# Nanobody swaps against a GreA/GreB family elongation factor

The target is a GreA/GreB family elongation factor from Gammaproteobacteria, possibly a single domain of the protein.

Target sequence: MPTLNIIADTPADQERVFFSAWVLLENDKGEELLYRIMGADEFEMDKRYISLDSPLAQALLKKTFADQVQIRNEFQEIQYTVVDIQYGTEFIAD

Starting nanobody (VHH): QVQLQESGGGLVQAGGSLRLSCAASGNISKFFAMGWYRQAPGKEREFVAAISRGGYTAYADSVKGRFTISRDNAKNTVYLQMNSLKPEDTAVYYCASLGLKYWGQGTQVTVSS

Here is the predicted structure of the unmutated complex.
């Protein structure tokens, strides 16, 4: 079904994280991590895809540049900062 | 490794202006996203402003309209223009990467009434 979902799939507020966003993160160990938020059926297509249902994707929804999120597991607590957000089929580095 | 060096702090009267600079050296990720943080005596460090690699900016509410962050990628330098300074802006100002791994040594800003 062709749809006008382009607005929903390419949100009007591209300064915030929504479904299909590429999100570049920097953690408190100085590592950069690149993810794309995709559906549960799509995350296996690319190692960088994470499911919308994942804890990290849920924490990132509606966040914007410089916002921080914290993900906890039984051994450690990792803090991430949003450092870039892009929409489209590819993330454009530099 | 990334090294960050702040300059431009000093003593200024309320209502005045200062421009802070943060010279970055090092590698690859040094241009991604940078920010300014500040810490007043007896208080926790707080976010002031950030700028992305592409020039997108964010500001703490307390400084919006008075402070402007900018970057000059050719000089590997980030600036914080501070106008209409208030005594409440007195703090040590730190340049940092937004992941908070890399920090400068800090530069003191003192605003007298």
């Amino acid at each position: 079904m062709p749809t006008l979902n382009i607005i929903a799939d390419t949100p009007a507020d591209q300064e915030r994280v929504f479904f299909s966003a590429w999100v570049l993160l920097e953690n408190d160990k100085g590592e950069e991590l690149l993810y794309r938020i995709m559906g549960a059926d799509e995350f296996e297509m690319d190692k960088r895809y994470i499911s919308l249902d994942s804890p990290l994707a849920q924490a990132l929804l509606k966040k914007t540049f410089a916002d921080q999120v914290q993900i906890r597991n039984e051994f450690q607590e990792i803090q991430y900062t949003v450092v870039d957000i892009q929409y489209g089929t590819e993330f454009i580095a530099d | 490794q990334v090294q960050l060096q702040e300059s431009g702090g000093g003593l200024v009267q309320a209502g005045g202006s200062l421009r802070l600079s943060c010279a970055a050296s090092g590698n690859i990720s040094k241009f991604f996203a940078m920010g300014w943080y500040r810490q007043a005596p007896g208080k926790e460090r707080e976010f002031v402003a950030a700028i992305s690699r592409g020039g997108y900016t964010a500001y703490a509410d307390s400084v919006k309209g008075r402070f402007t962050i900018s970057r000059d990628n050719a000089k590997n330098t980030v600036y914080l223009q501070m106008n209409s300074l208030k005594p409440e802006d007195t703090a040590v100002y730190y340049c940092a990467s937004l992941g908070l791994k890399y920090w400068g040594q800090g530069t003191q800003v003192t605003v007298s009434s």

Both chains are numbered sequentially, without an antibody numbering scheme. The site spans strand residues of the target, including L24, E26, E32, A66, T81, V83 and D84, and loop residues such as K29 and F65, so it mixes hydrophobic surface with acidic side chains. All structures and outcomes here come from computation, and none is an experimental measurement.

Each mutant is built on the running best and compared with it. Swaps are always in the nanobody.

## F32Y

F32Y, in CDR1, ranks higher than the starting design. The phenylalanine lies against the target's L24 and E32, whereas the tyrosine rests on E26, and the backbone of the nanobody's G99 gains a hydrogen bond to that same glutamate. A ring with a polar tip may suit these acidic surroundings better. Y32 is carried forward.

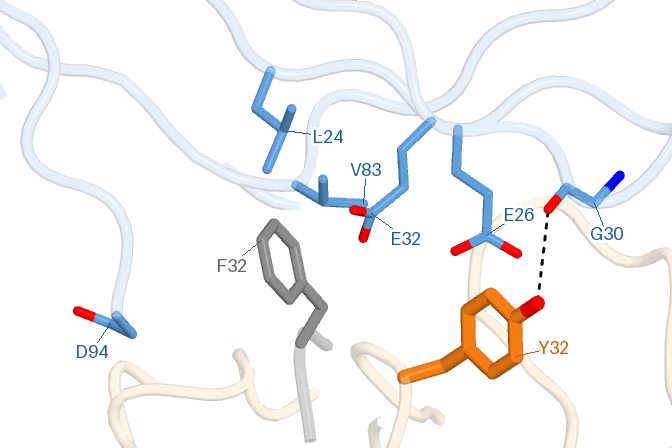
F32Y near the target's L24, E26 and E32, with the old side chain in gray, the new one in orange and target residues in blue. Throughout, dashed lines are the polar contacts of just the one model drawn; the text goes by what most predictions agree on, which may be fewer bonds.

## S52N

The CDR2 swap S52N is predicted to strengthen binding. Like serine, asparagine sits against the target's F65, but it also hydrogen bonds to the backbone of V83, probably because its amide reaches farther than a hydroxyl. The nanobody's Y32 now touches the target's V83 and D84 as well, with a hydrogen bond to the latter. N52 joins the running best.

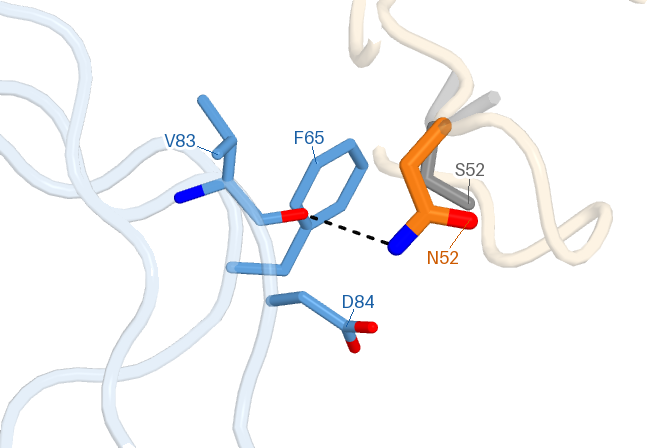
S52N with the target's F65, V83 and D84.

## A58Q

A58Q, also in CDR2, ranks lower. Alanine contacts the target's F65, and glutamine extends that contact to A66 without forming a hydrogen bond. The likely cost is a polar amide held against nonpolar surface with no partner. A58 stays.

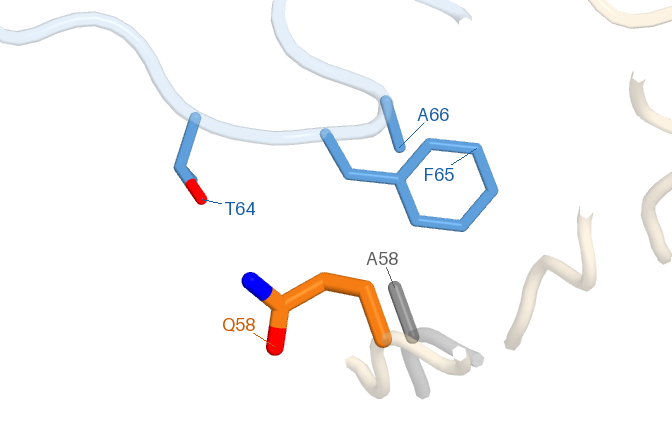
A58Q with the target's T64, F65 and A66.

## L100F

In CDR3, L100F leaves the ranking essentially unchanged. Leucine only grazes the target's Q68 and Q79, while the larger phenylalanine settles against Q68. Covering a polar side chain at the edge of the site seems to earn little, and the running best keeps L100.

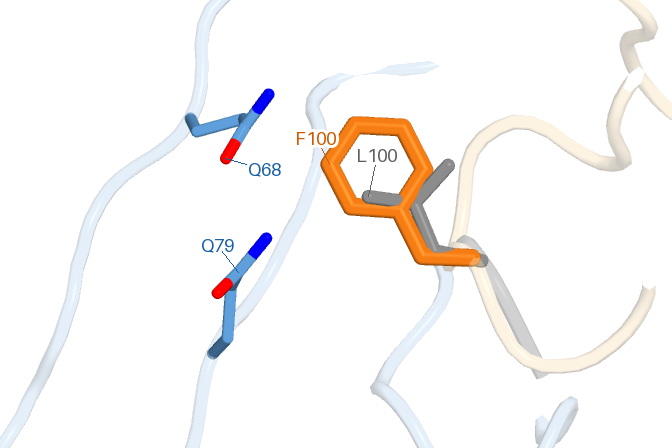
L100F with the target's Q68 and Q79.

## T57F

T57F, in CDR2, is expected to hurt. Both threonine and phenylalanine merely brush the target's F65, so the contacts do not explain the drop. The swap is discarded.

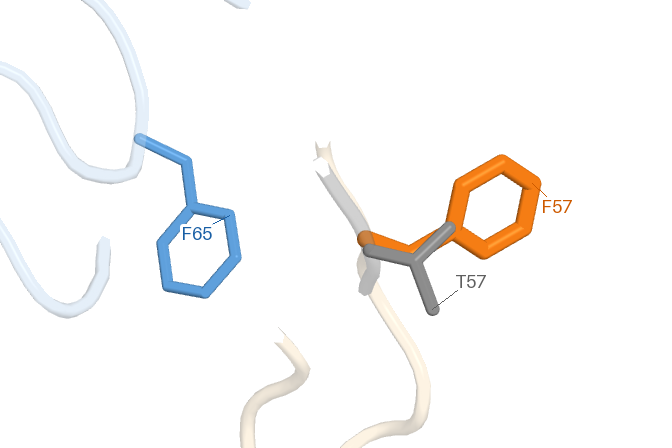
T57F with the target's F65.

## A50K

With A50K in CDR2, the design ranks far lower. Alanine's methyl group sits against the target's F65, but the lysine mutant yields no reliable model of the complex, so its contacts are unknown. A long, charged side chain plausibly cannot fit this close to the aromatic ring. A50 is retained.

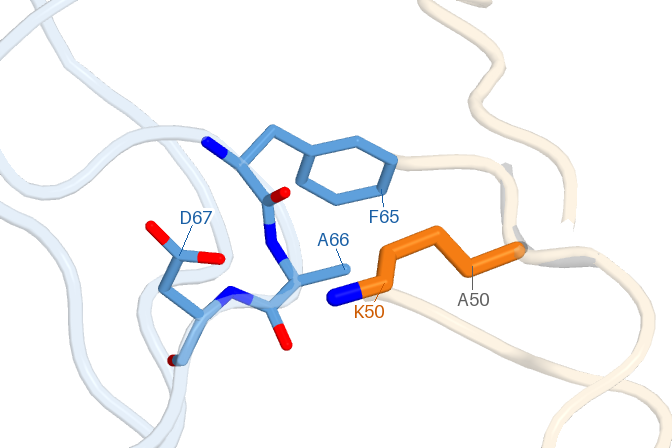
A50K laid onto the earlier design's pose, with the target's F65, A66 and D67.

## S97R

The CDR3 swap S97R is predicted to weaken binding. Serine hydrogen bonds to the target's E26. Arginine forms a salt bridge there instead, and also lies against G30 and hydrogen bonds to its backbone.

Other parts of CDR3 lose their hold, however: L98 gives up its backbone hydrogen bond to the target's T81, and K101 leaves the target's K29 and G30. The longer side chain appears to displace the loop, at a cost the salt bridge does not repay. S97 stays.

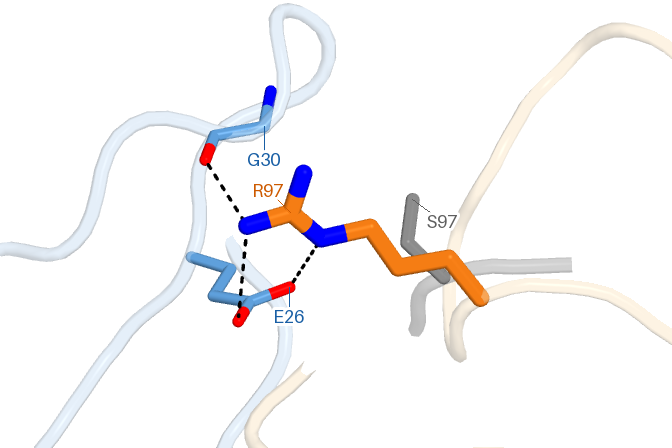
S97R with the target's E26 and G30.

## F31Y and Y56K

Together, F31Y in CDR1 and Y56K in CDR2 rank higher. F31 has only a glancing contact with the target's E32, whereas Y31 lies against E26 and hydrogen bonds to the backbone of G30. Y56 touches the target's E15 and F65 and hydrogen bonds to E15. K56 gives up E15 but keeps F65, adding a salt bridge with D84 and a hydrogen bond to the backbone of I85.

Lysine seems well suited here, since its hydrocarbon stem can lie along a ring while its charged tip reaches an acid. Neither swap is tested alone, so the credit cannot be divided. Both enter the running best.

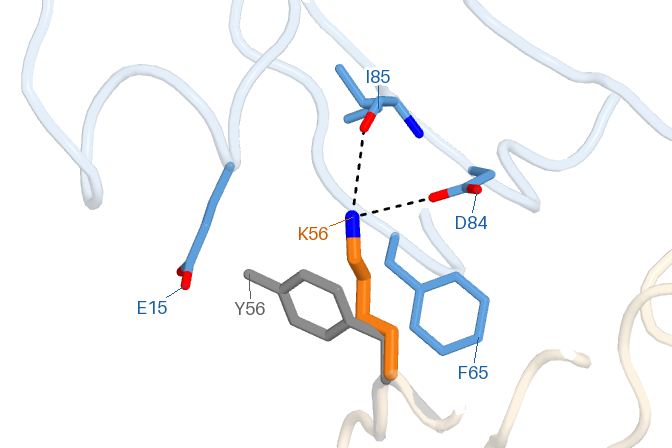
Y56K with the target's E15, F65, D84 and I85.

## L98S and G99S

The CDR3 pair L98S and G99S is expected to hurt badly. L98 covers the target's F65, A66, T81 and V83. Serine keeps the backbone hydrogen bond to T81 and adds a hydrogen bond to E26, but gives up all that packing. At position 99, glycine's backbone hydrogen bond to the target's E26 gives way to faint contacts.

The nanobody also loses the hydrogen bonds from K56 to I85 and from S97 to E26, and K101 comes off the target's G30. Lost hydrophobic cover and a distorted loop could each contribute. Neither swap is kept.

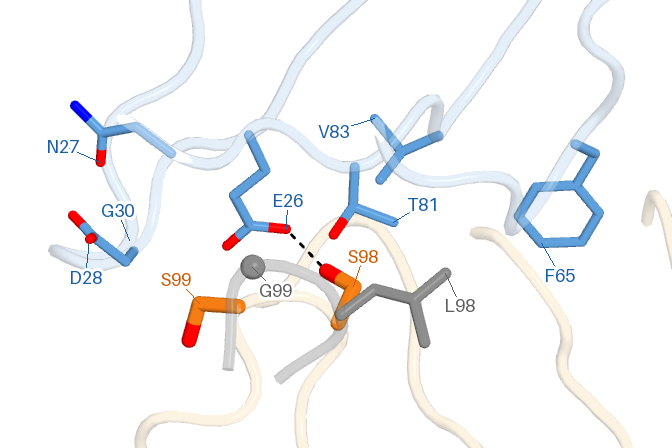
L98S and G99S with the target's E26, F65, T81 and V83.

## G99S

G99S on its own ranks far lower. Serine retains the backbone hydrogen bond to the target's E26 and rests against that residue, while the nanobody's K101 gains a hydrogen bond to the backbone of K29. Yet the K56–I85 and S97–E26 hydrogen bonds disappear, as in the double mutant.

The loop may need glycine's small size or its backbone freedom. Because this swap is enough for a large drop, the previous result says little about L98S itself. G99 stays.

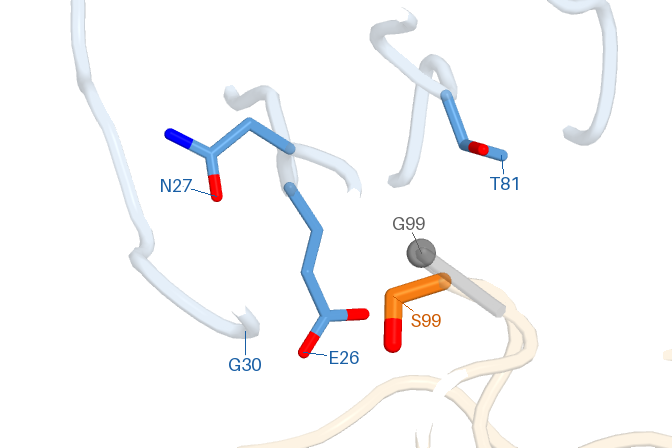
G99S with the target's E26, N27, G30 and T81.

## A50I and A58P

Combining A50I and A58P in CDR2 is predicted to weaken binding sharply. Both alanines contact the target's F65. Proline keeps that contact, but isoleucine only skims F65 and V83. The nanobody's A33 and N52 also come away from F65, and S97 loses its hydrogen bond to E26.

Added bulk at position 50 may push the ring out of its pocket, which would fit the lysine result, though proline could also distort the backbone. The effects cannot be separated, and both alanines remain.

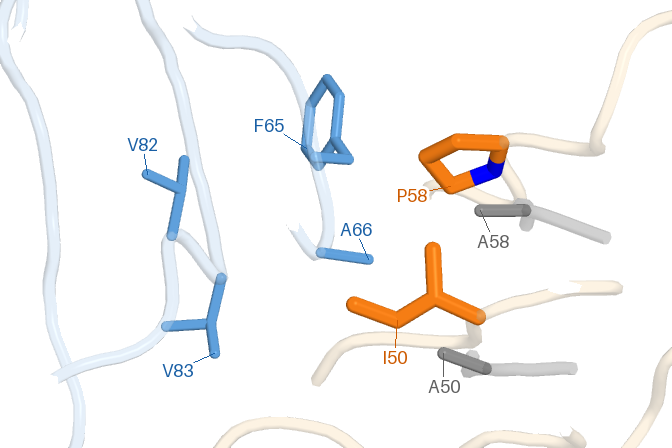
A50I and A58P with the target's F65, A66 and V83.

## N52L

N52L, in CDR2, ranks far below the running best. In that design, asparagine lies against the target's F65 and hydrogen bonds to both D84 and the backbone of V83. Leucine is similar in size but cannot form those bonds, and it contacts only D84. The nanobody's A33 and A50 lose F65, and S97 loses its bond to E26. The amide therefore seems to help seat the surrounding interface, and N52 is kept.

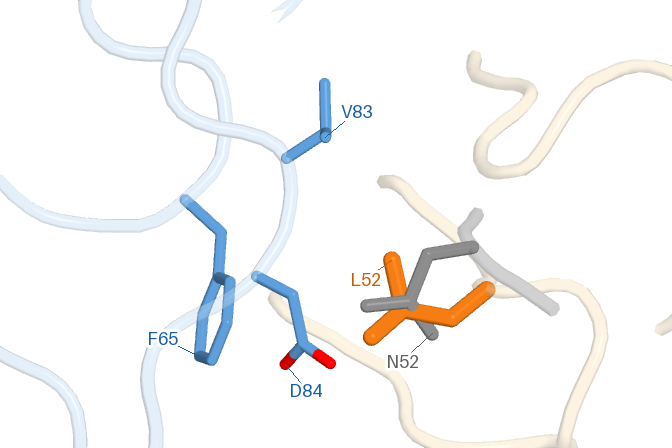
N52L with the target's F65, V83 and D84.

## I51V and L100I

I51V in CDR2, paired with L100I in CDR3, is expected to hurt. Position 51 hardly meets the target's F65 with either side chain. At position 100, leucine's light contact with the target's Q68 and Q79 is replaced by nothing lasting.

The nanobody's L98 loses V83 and its backbone hydrogen bond to T81, and G99 loses its bond to E26. Isoleucine branches close to the backbone and may reshape CDR3, but I51V could share the blame. Both swaps are dropped.

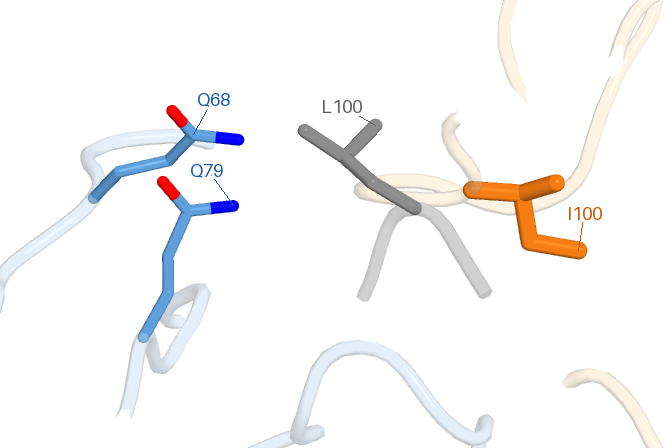
L100I with the target's Q68 and Q79.

## S97Q

The CDR3 mutant S97Q ranks lower. Glutamine keeps serine's hydrogen bond to the target's E26 and adds packing there, while the nanobody's L100 reaches the target's K29. In exchange, L98 loses V83 and its backbone bond to T81, and G99 loses its backbone bond to E26.

Arginine at this position also breaks the bond to T81, which suggests that length is the problem, with or without charge. The running best keeps S97.

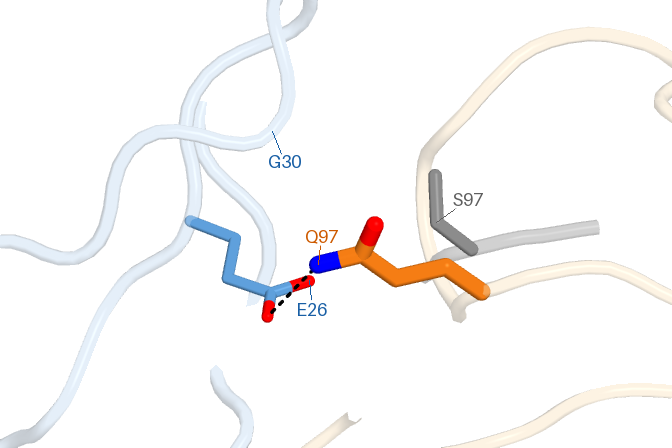
S97Q with the target's E26 and G30.

## N52Y

For N52Y in CDR2, the prediction is much weaker binding. Asparagine's contacts with the target's F65, V83 and D84 cannot be compared with tyrosine's, because the mutant has no dependable bound structure. The ring is probably too large for a space that accepts serine and favors asparagine. N52 remains.

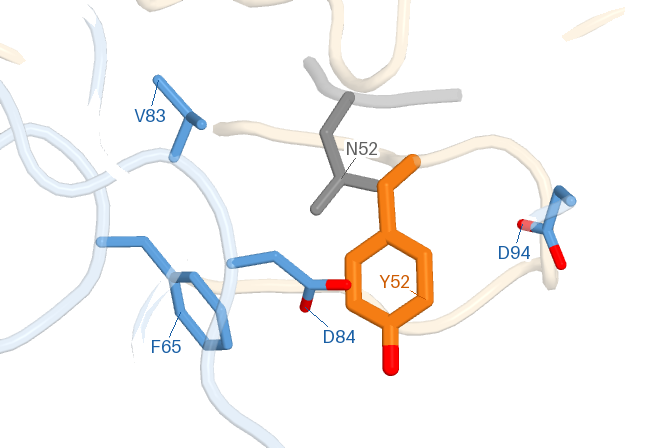
N52Y with the target's F65, V83 and D84.

## I51Q and L98I

I51Q in CDR2 with L98I in CDR3 ranks lower. Position 51 stays on the fringe of the target's F65. I98 keeps leucine's contacts with F65, A66 and T81, including the backbone hydrogen bond, but trades V83 for E26.

The nanobody's K56 gains a salt bridge with the target's E15, while Y32 stops packing against D84, A33 leaves V83, and N52 loses its hydrogen bond to D84. A looser grip on this strand may explain the drop, though neither swap can be singled out. Neither is carried forward.

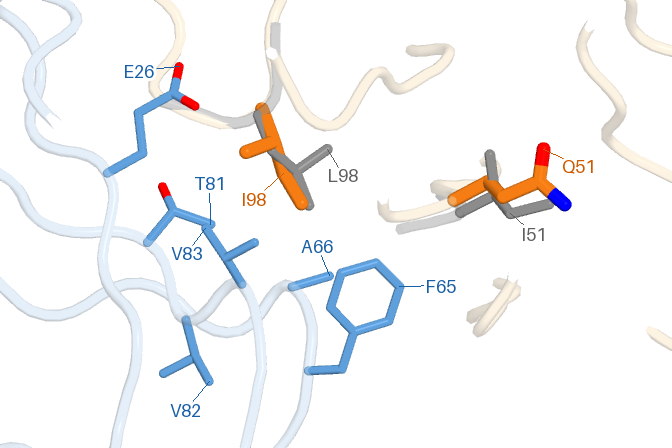
L98I and I51Q with the target's E26, F65, T81 and V83.

## The final design

The best design overall carries F31Y, F32Y, S52N and Y56K. It ranks far higher than the start, and its interface is predicted with confidence.

Final nanobody: QVQLQESGGGLVQAGGSLRLSCAASGNISKYYAMGWYRQAPGKEREFVAAINRGGKTAYADSVKGRFTISRDNAKNTVYLQMNSLKPEDTAVYYCASLGLKYWGQGTQVTVSS

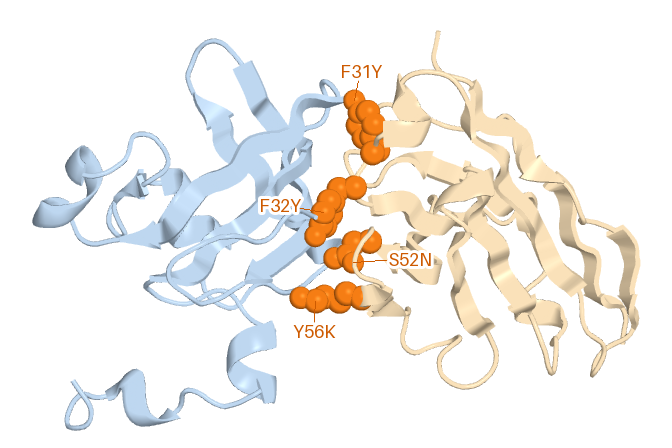
The final complex, with the target in pale blue, the nanobody in pale orange and side chains that differ from the start as orange spheres.

## What the target wants from a binder

The predictions favor a close fit around the target's F65, A66 and V83. Small alanines at nanobody positions 33, 50 and 58 surround F65, framework F47 meets A66, and leucine at 98 spans the patch while its backbone bonds to T81.

Beside this patch, they favor hydrogen bond donors of the right reach. Tyrosine at 32, asparagine at 52 and lysine at 56 converge on the target's D84, and the last two also bond to the neighboring backbone. The target's E26 is held by tyrosine at 31, a short serine at 97 and the backbone of glycine at 99, with K101 resting on the adjacent loop.

The models disfavor long or bulky side chains at 50 and 58, leucine or tyrosine at 52, longer donors at 97, and serine in place of G99. A ring at the marginal positions 57 or 100 brings no predicted gain. A new contact, even a salt bridge, is not expected to help when it costs the backbone hydrogen bonds that anchor CDR3.